Nanobody edits against a bacterial ester cyclase

The nanobody covers a largely helical surface of a bacterial ester cyclase. A helix rich in charged side chains runs through the site, with a proline-containing loop on one side and a nonpolar patch on the other.

Target sequence: MSLDENREVVRLYSDELWGAGRIELIEQLFAPDFVDRHPDAIPDRPPGRKGIKHDVERVRGMFPDFAMKTEEIICEDDRAGLFWSATASQAATGKQITMSGMQIFRLRDGQIVERWSVFDRAGVMRQLGAG

Starting nanobody: QVQLVESGGGLVQPGGSLRLSCAASGFTISNAHMTWVRQAPGKGPEWIATIFANGKTNYDDSTKGRFTISRDNAKNTLYLQMTSLKPEDTALYYCAKEPASFFVDTEDGLYYRGPGTQVTVSS

Structure prediction before any mutation:
């Protein structure tokens, strides 16, 4: 699988799945045996690809104006890194919050098989005034 | 304080129906993502269905078409309508309030669940 193909998978993940809510892409982008290694998961979150759908719908269901921007994609061998930024408005106040995060992916045959994630929760909490 | 109390479980024959209720207090149910989960003895928890704050619903494939999640915002109550029940549906069923998203880690962003209601499908 070429580095260009892996880059396009990650771009679709960020821009189309998350950015545009194109849930139908999940079966294209993720392997059936996908494992989420470090989900900031609620207890009882669905595993695998169903968990990805759950995550996207949870965020977009609370933040209808959610927007995500691909900042950087780096690819090497069967690994890819994504740095992203996002904005959403808090419904009760209209206050815009900003956030950023990173994922590392392992890919196989043009599909994501593993994902590791980090996200700046402290930054979001400061913007919301929770400390 | 957030509280969730399930009811409506019981003993039912295969092919039967039950409607589970989850009475919520301490928060407004229409501002939350609400989930039904079940756990059979000796097994891990199994996600059944979620109704998101915006009213969208998702279902696990194994119960899709037989189980329906809904809510009554005026009563602040979550429901699970179960039909065509099978012995393998026997489990403790509980509702849960999910965090708003993984972006928010406040008290309103915490996961809460009730103590559950037992459903037993047996002839």
């Amino acid at each position: 699988m070429s580095l260009d193909e892996n880059r396009e998978v990650v771009r679709l993940y960020s821009d189309e799945l998350w950015g545009a809510g194109r849930i139908e892409l999940i079966e294209q982008l993720f392997a059936p045996d996908f494992v989420d290694r470090h989900p900031d998961a609620i207890p009882d979150r669905p595993p695998g690809r169903k968990g990805i759908k759950h995550d996207v719908e949870r965020v977009r269901g609370m933040f209808p104006d959610f927007a995500m921007k691909t900042e950087e994609i780096i690819c090497e061998d069967d690994r890819a890194g994504l740095f992203w930024s996002a904005t959403a408005s808090q419904a009760a106040t209209g206050k815009q919050i900003t956030m950023s995060g990173m994922q590392i992916f392992r890919l196989r045959d043009g599909q994501i098989v593993e994902r590791w994630s980090v996200f700046d929760r402290a930054g979001v909490m400061r913007q919301l005034g929770a400390g | 304080q957030v509280q969730l109390v399930e009811s409506g479980g019981g003993l039912v024959q295969p092919g039967g129906s039950l409607r589970l209720s989850c009475a919520a207090s301490g928060f407004t149910i229409s501002n939350a993502h609400m989930t039904w989960v079940r756990q059979a003895p000796g097994k891990g928890p199994e996600w059944i269905a979620t109704i998101f704050a915006n009213g969208k619903t998702n279902y696990d494939d194994s119960t899709k078409g037989r189980f329906t999640i809904s809510r009554d915002n005026a009563k602040n109550t979550l429901y699970l309508q179960m039909t065509s029940l099978k012995p393998e549906d026997t489990a403790l069923y509980y509702c849960a309030k999910e965090p708003a998203s993984f972006f928010v880690d406040t008290e309103d962003g915490l996961y809460y669940r009730g103590p559950g209601t037992q459903v037993t499908v047996s002839s």

Nothing here comes from experiment: structures and binding effects alike are computed predictions. Numbering is sequential along each chain, rather than by an antibody scheme. Each step edits the best binder so far, called the parent.

Problem 1. Is the CDR3 variant S101P+F103G a stronger binder than the start?

Solution. Yes, it is predicted to be far stronger, and it becomes the parent. Serine only grazes target R58 and V59, whereas proline rests against both and against M62 and F63. Glycine gives up phenylalanine's contacts with target W84, M99 and F119. Proline may stiffen the loop while glycine lets it settle, but their contributions cannot be separated.

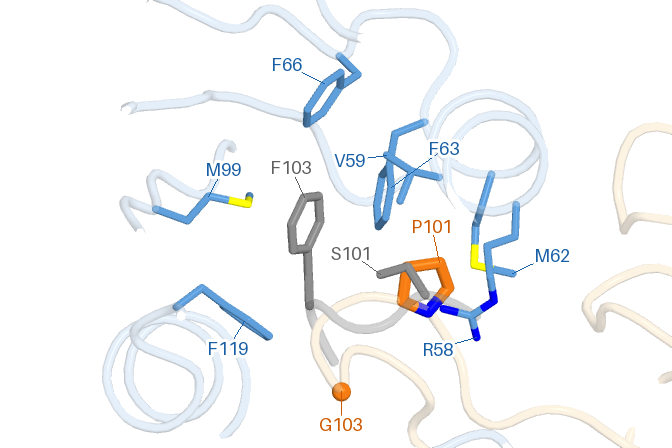
S101P+F103G near target R58, V59, M62 and F63, with old side chains gray, new ones orange and target residues blue. These views use one predicted model apiece and draw its polar contacts as dashes; the discussion ignores those that don't recur across predictions.

Problem 2. True or false: P101F, in CDR3, weakens binding.

Solution. True, predicted binding weakens. Phenylalanine keeps target V59 and F63 and reaches M99, but leaves R58 and M62. Binder E98 also loses its salt bridge to target R58, and binder F102 slips off target F63 and F66, suggesting that the larger ring displaces its neighbors.

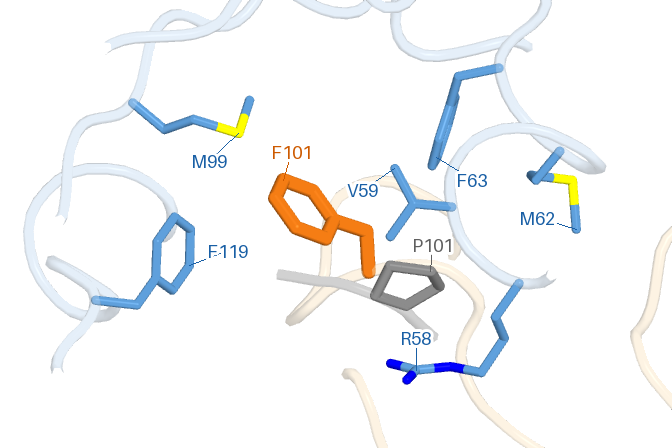
P101F beside target R58, V59, M62, F63 and M99.

Problem 3. Does N54G+P101W leave binding unchanged?

Solution. No, computed binding falls sharply. In the parent, CDR2's N54 touches target G61, and P101 nestles against the helix end. Tryptophan may be too bulky there, but the variant cannot be placed reliably, and either edit could contribute.

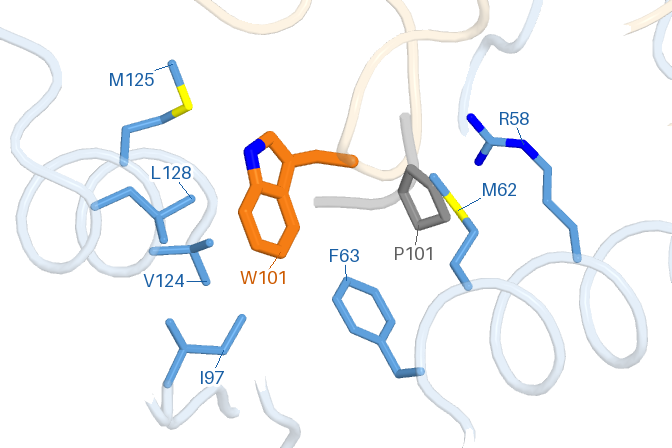
P101W with target R58, M62, F63, I97 and M125.

Problem 4. Could you check whether T50Y+V104W binds better than the parent?

Solution. It is predicted to be a much poorer binder. In CDR2, threonine touches target H54; tyrosine hydrogen-bonds to it and reaches R58. In CDR3, tryptophan keeps target F63 and trades L128 for A88, S89, Q90 and I97. However, binder H33 loses its hydrogen bond to the target R58 backbone, and binder F52 leaves target H54. Added bulk seems to disturb the existing fit.

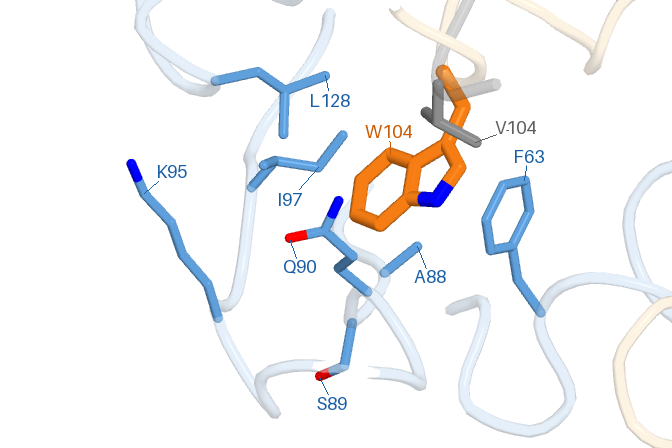
V104W among target F63, A88, S89, Q90 and I97.

Problem 5. Is the CDR3 variant F102M+G103K a stronger binder?

Solution. No, it is modelled as far weaker. The parent's F102 lies against target V59, F63, F66, M99 and F119, while G103 hardly meets the target. No dependable structure emerges, but losing an aromatic ring and adding a charge beside this greasy patch are both plausible costs.

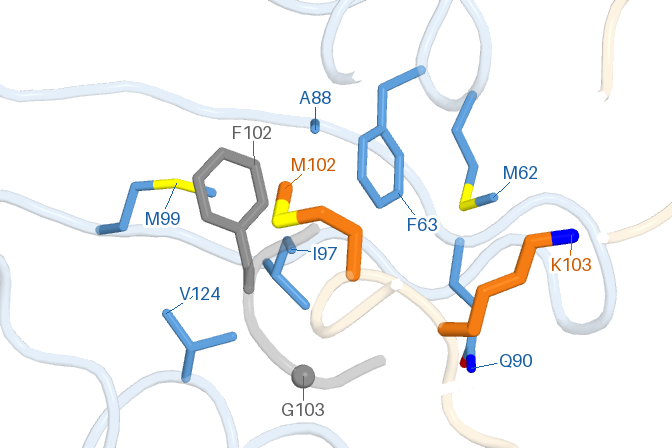
F102M+G103K overlaid on the parent's pose, near target M62, F63, I97 and M99.

Problem 6. True or false: N58D+V104Q makes a weaker binder.

Solution. False, it is predicted to bind more strongly, and both edits carry forward. In CDR2, asparagine hydrogen-bonds to target K53 and E57; aspartate instead forms salt bridges with K50 and K53. The backbone of binder Y59 also gains a hydrogen bond to target K50. Glutamine keeps target L128 and exchanges F63 for M125. Charge pairing is an appealing explanation, but this step isolates neither edit.

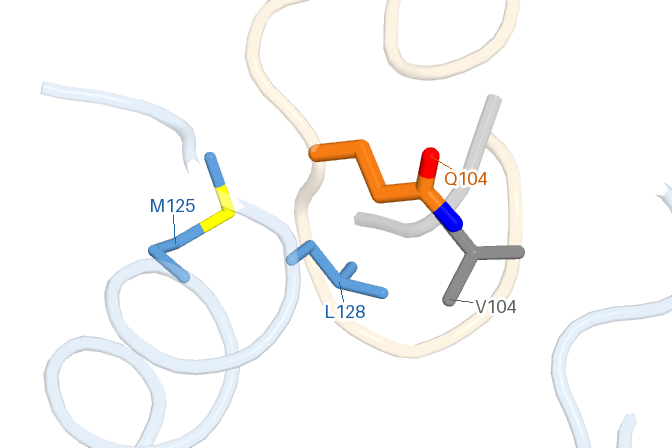
V104Q near target M125 and L128, with the old binder overlaid on the new pose.

Problem 7. Does binding stay the same with N54S+E98D?

Solution. No, predicted binding drops steeply, and the variant's placement is uncertain. In the parent, N54 touches target G61, while CDR3's E98 touches target I42, hydrogen-bonds to H54 and pairs with R58. Aspartate keeps the charge but may be too short to reach these partners; the serine could also matter.

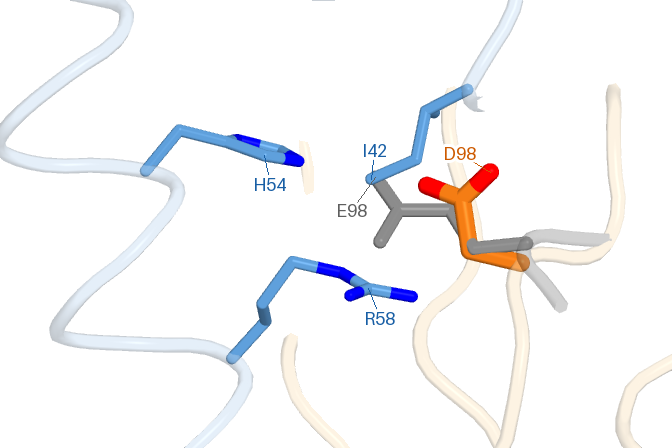
E98D overlaid on the parent's pose, with target I42, H54 and R58.

Problem 8. Is the CDR2 version A53V+D58N a better binder than the parent?

Solution. No, they are predicted to be on par, so the parent stays. Valine, like alanine, only brushes target G61 and M62. Asparagine replaces the lysine salt bridges with hydrogen bonds to target K53 and E57. This cautions against crediting aspartate alone for step 6.

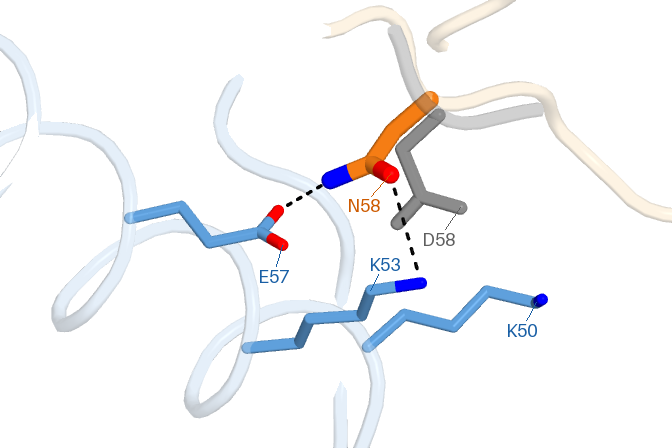
D58N beside target K50, K53 and E57.

Problem 9. Does P99D, in CDR3, give a stronger binder?

Solution. No, it is expected to be far weaker. Proline sits against target I42, and its backbone hydrogen-bonds to target R58. The variant has no trustworthy pose, but aspartate presumably loosens the loop and puts charge where a nonpolar ring fits.

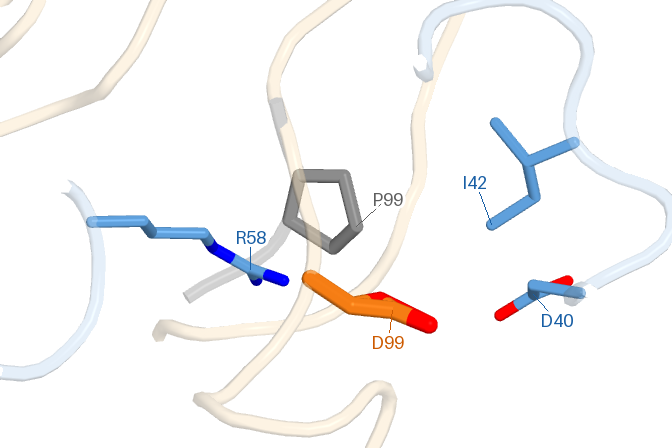
P99D with target D40, I42 and R58.

Problem 10. True or false: P101W+D105I, both in CDR3, weakens binding.

Solution. True, computed binding is much weaker. The edits replace the proline against target R58, V59, M62 and F63 and the aspartate against target M125. The new contacts cannot be read reliably. Bulk at binder position 101 is again suspect, though isoleucine may share the blame.

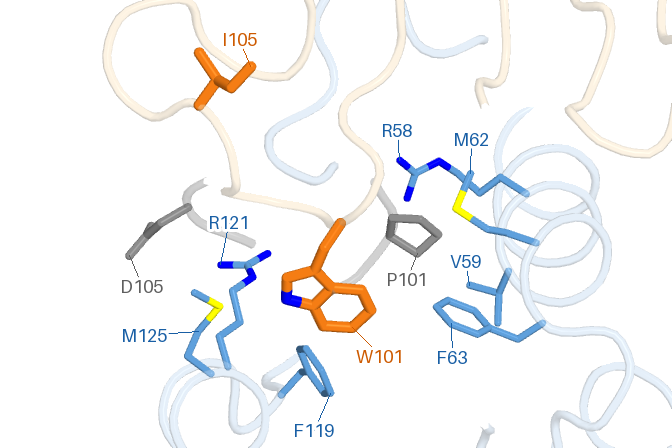
P101W+D105I overlaid on the parent's pose, near target R58, M62, F63 and M125.

Problem 11. Does L110K, in CDR3, leave binding unchanged?

Solution. No, predicted binding goes up, and this variant becomes the parent. Neither leucine nor lysine makes lasting contact with the target, so the contacts do not explain the gain.

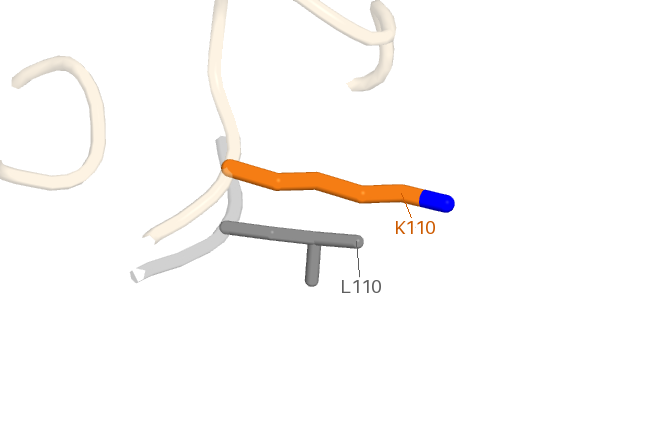
L110K, with no target residue close enough to draw.

Problem 12. Would you judge Q104W a better binder than the parent?

Solution. No, the predictions are about level, and glutamine stays. Glutamine touches target L128; tryptophan adds F63, Q90, I97 and V124 without evident benefit. Its tolerance here points toward T50Y as the trouble in step 4, although the parents differ.

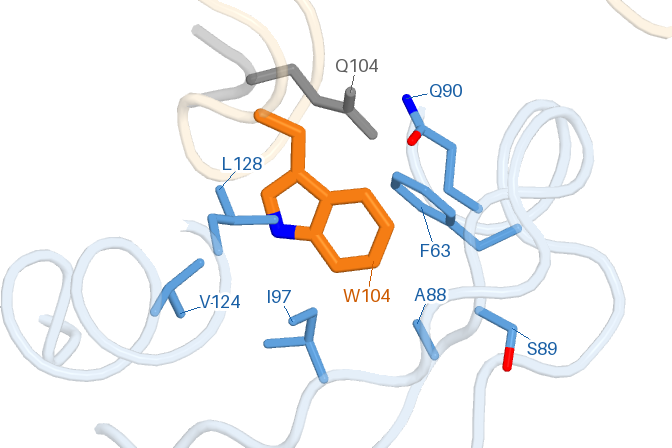
Q104W among target F63, Q90, I97, V124 and L128.

Problem 13. Is the CDR3 variant A100P+Q104V a stronger binder?

Solution. No, it is modelled to bind about as well, and the parent is kept. Proline settles on target M62, which alanine only skims. Valine retains target L128 and adds F63, plus a backbone hydrogen bond to Q90. Both binder positions appear to allow some variety.

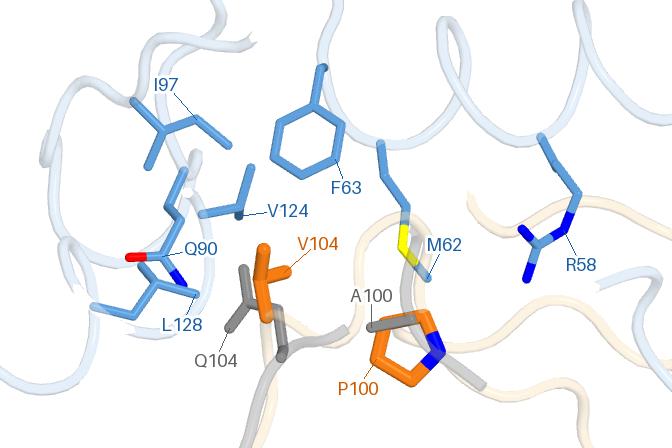
A100P+Q104V near target M62, F63, Q90 and L128.

Problem 14. True or false: Y59R+E98I makes a weaker binder.

Solution. True, it is predicted to be far weaker. In CDR2, arginine preserves tyrosine's backbone hydrogen bond to target K50. Isoleucine scarcely reaches target I42, H54 and R58, forfeiting glutamate's hydrogen bond and salt bridge, and binder F102 leaves target F66. The lost polar contacts are the likelier cause, consistent with step 7.

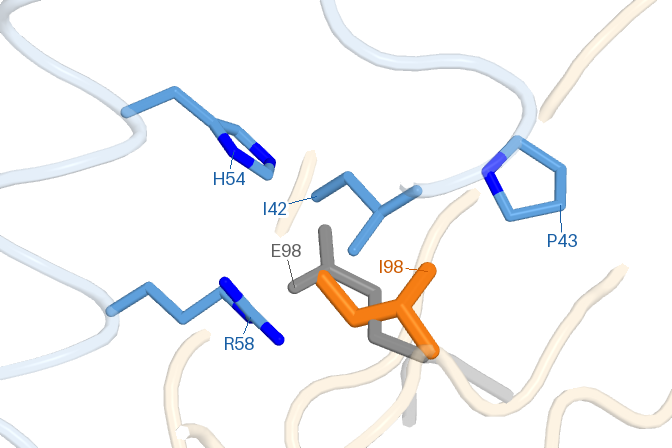
E98I beside target I42, P43, H54 and R58.

Problem 15. Is binding unaffected by T50Q+F52M, in CDR2?

Solution. No, computed binding declines greatly. Threonine touches target H54, and phenylalanine spans H54, E57 and R58. Both replacements engage only target E57, glutamine through a hydrogen bond. That acid loses its salt bridge with binder K56 and ends up near the like-charged binder D58, while binder H33 loses its backbone partner at target R58. The flexible replacements probably support the helix less well.

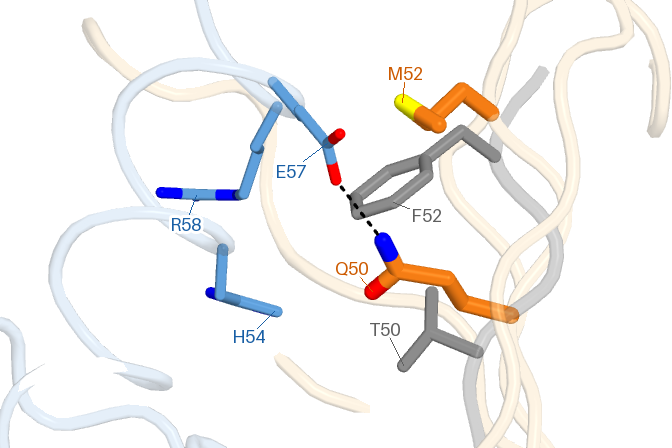
T50Q+F52M with target H54, E57 and R58.

Problem 16. Please check: does F52E, in CDR2, bind better than the parent?

Solution. No, it is predicted to be a far poorer binder, with no convincing placement. Phenylalanine offers a broad face to target H54, E57 and R58. Glutamate lacks that face and may be repelled by target E57.

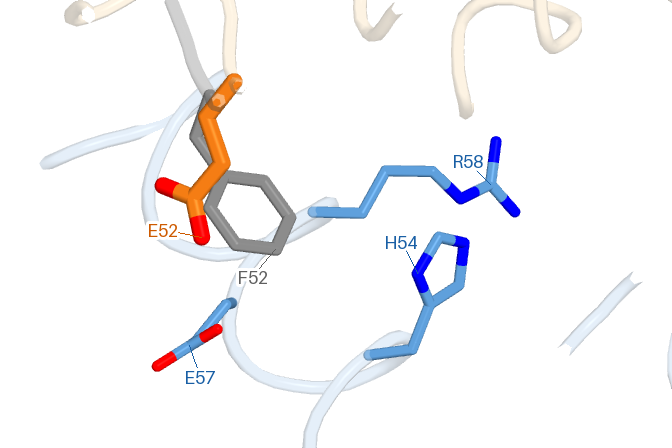
F52E beside target H54, E57 and R58.

The best design overall comes from step 11 and carries N58D+S101P+F103G+V104Q+L110K. It is predicted to bind far better than the start, with a confidently modelled interface.

Final nanobody: QVQLVESGGGLVQPGGSLRLSCAASGFTISNAHMTWVRQAPGKGPEWIATIFANGKTDYDDSTKGRFTISRDNAKNTLYLQMTSLKPEDTALYYCAKEPAPFGQDTEDGKYYRGPGTQVTVSS

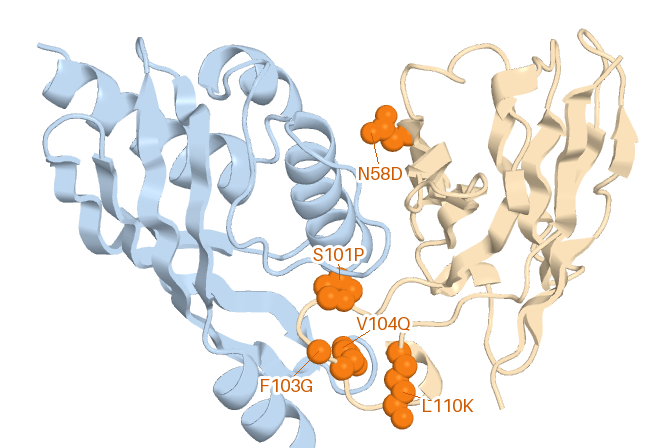
The whole final complex, target pale blue and binder pale orange, with side chains that differ from the start as orange spheres.

Along the target's charged helix, the predictions favor an aromatic ring at binder position 52, probably a small residue at 50, and glutamate at 98 to reach target H54 and R58. Binder K56, D58 and D61 supply complementary charges, though asparagine appears acceptable at 58. In CDR3 they favor prolines at 99 and 101, followed by phenylalanine and glycine at the nonpolar patch around target F63. Binder position 104 accepts varied side chains, and lysine is preferred to leucine at 110 for reasons the contacts leave open.

The predictions argue against large rings at binder position 101, acids at 52 or 99, and probably a shorter or nonpolar side chain at 98. They give no reason to add bulk merely to touch more of the target.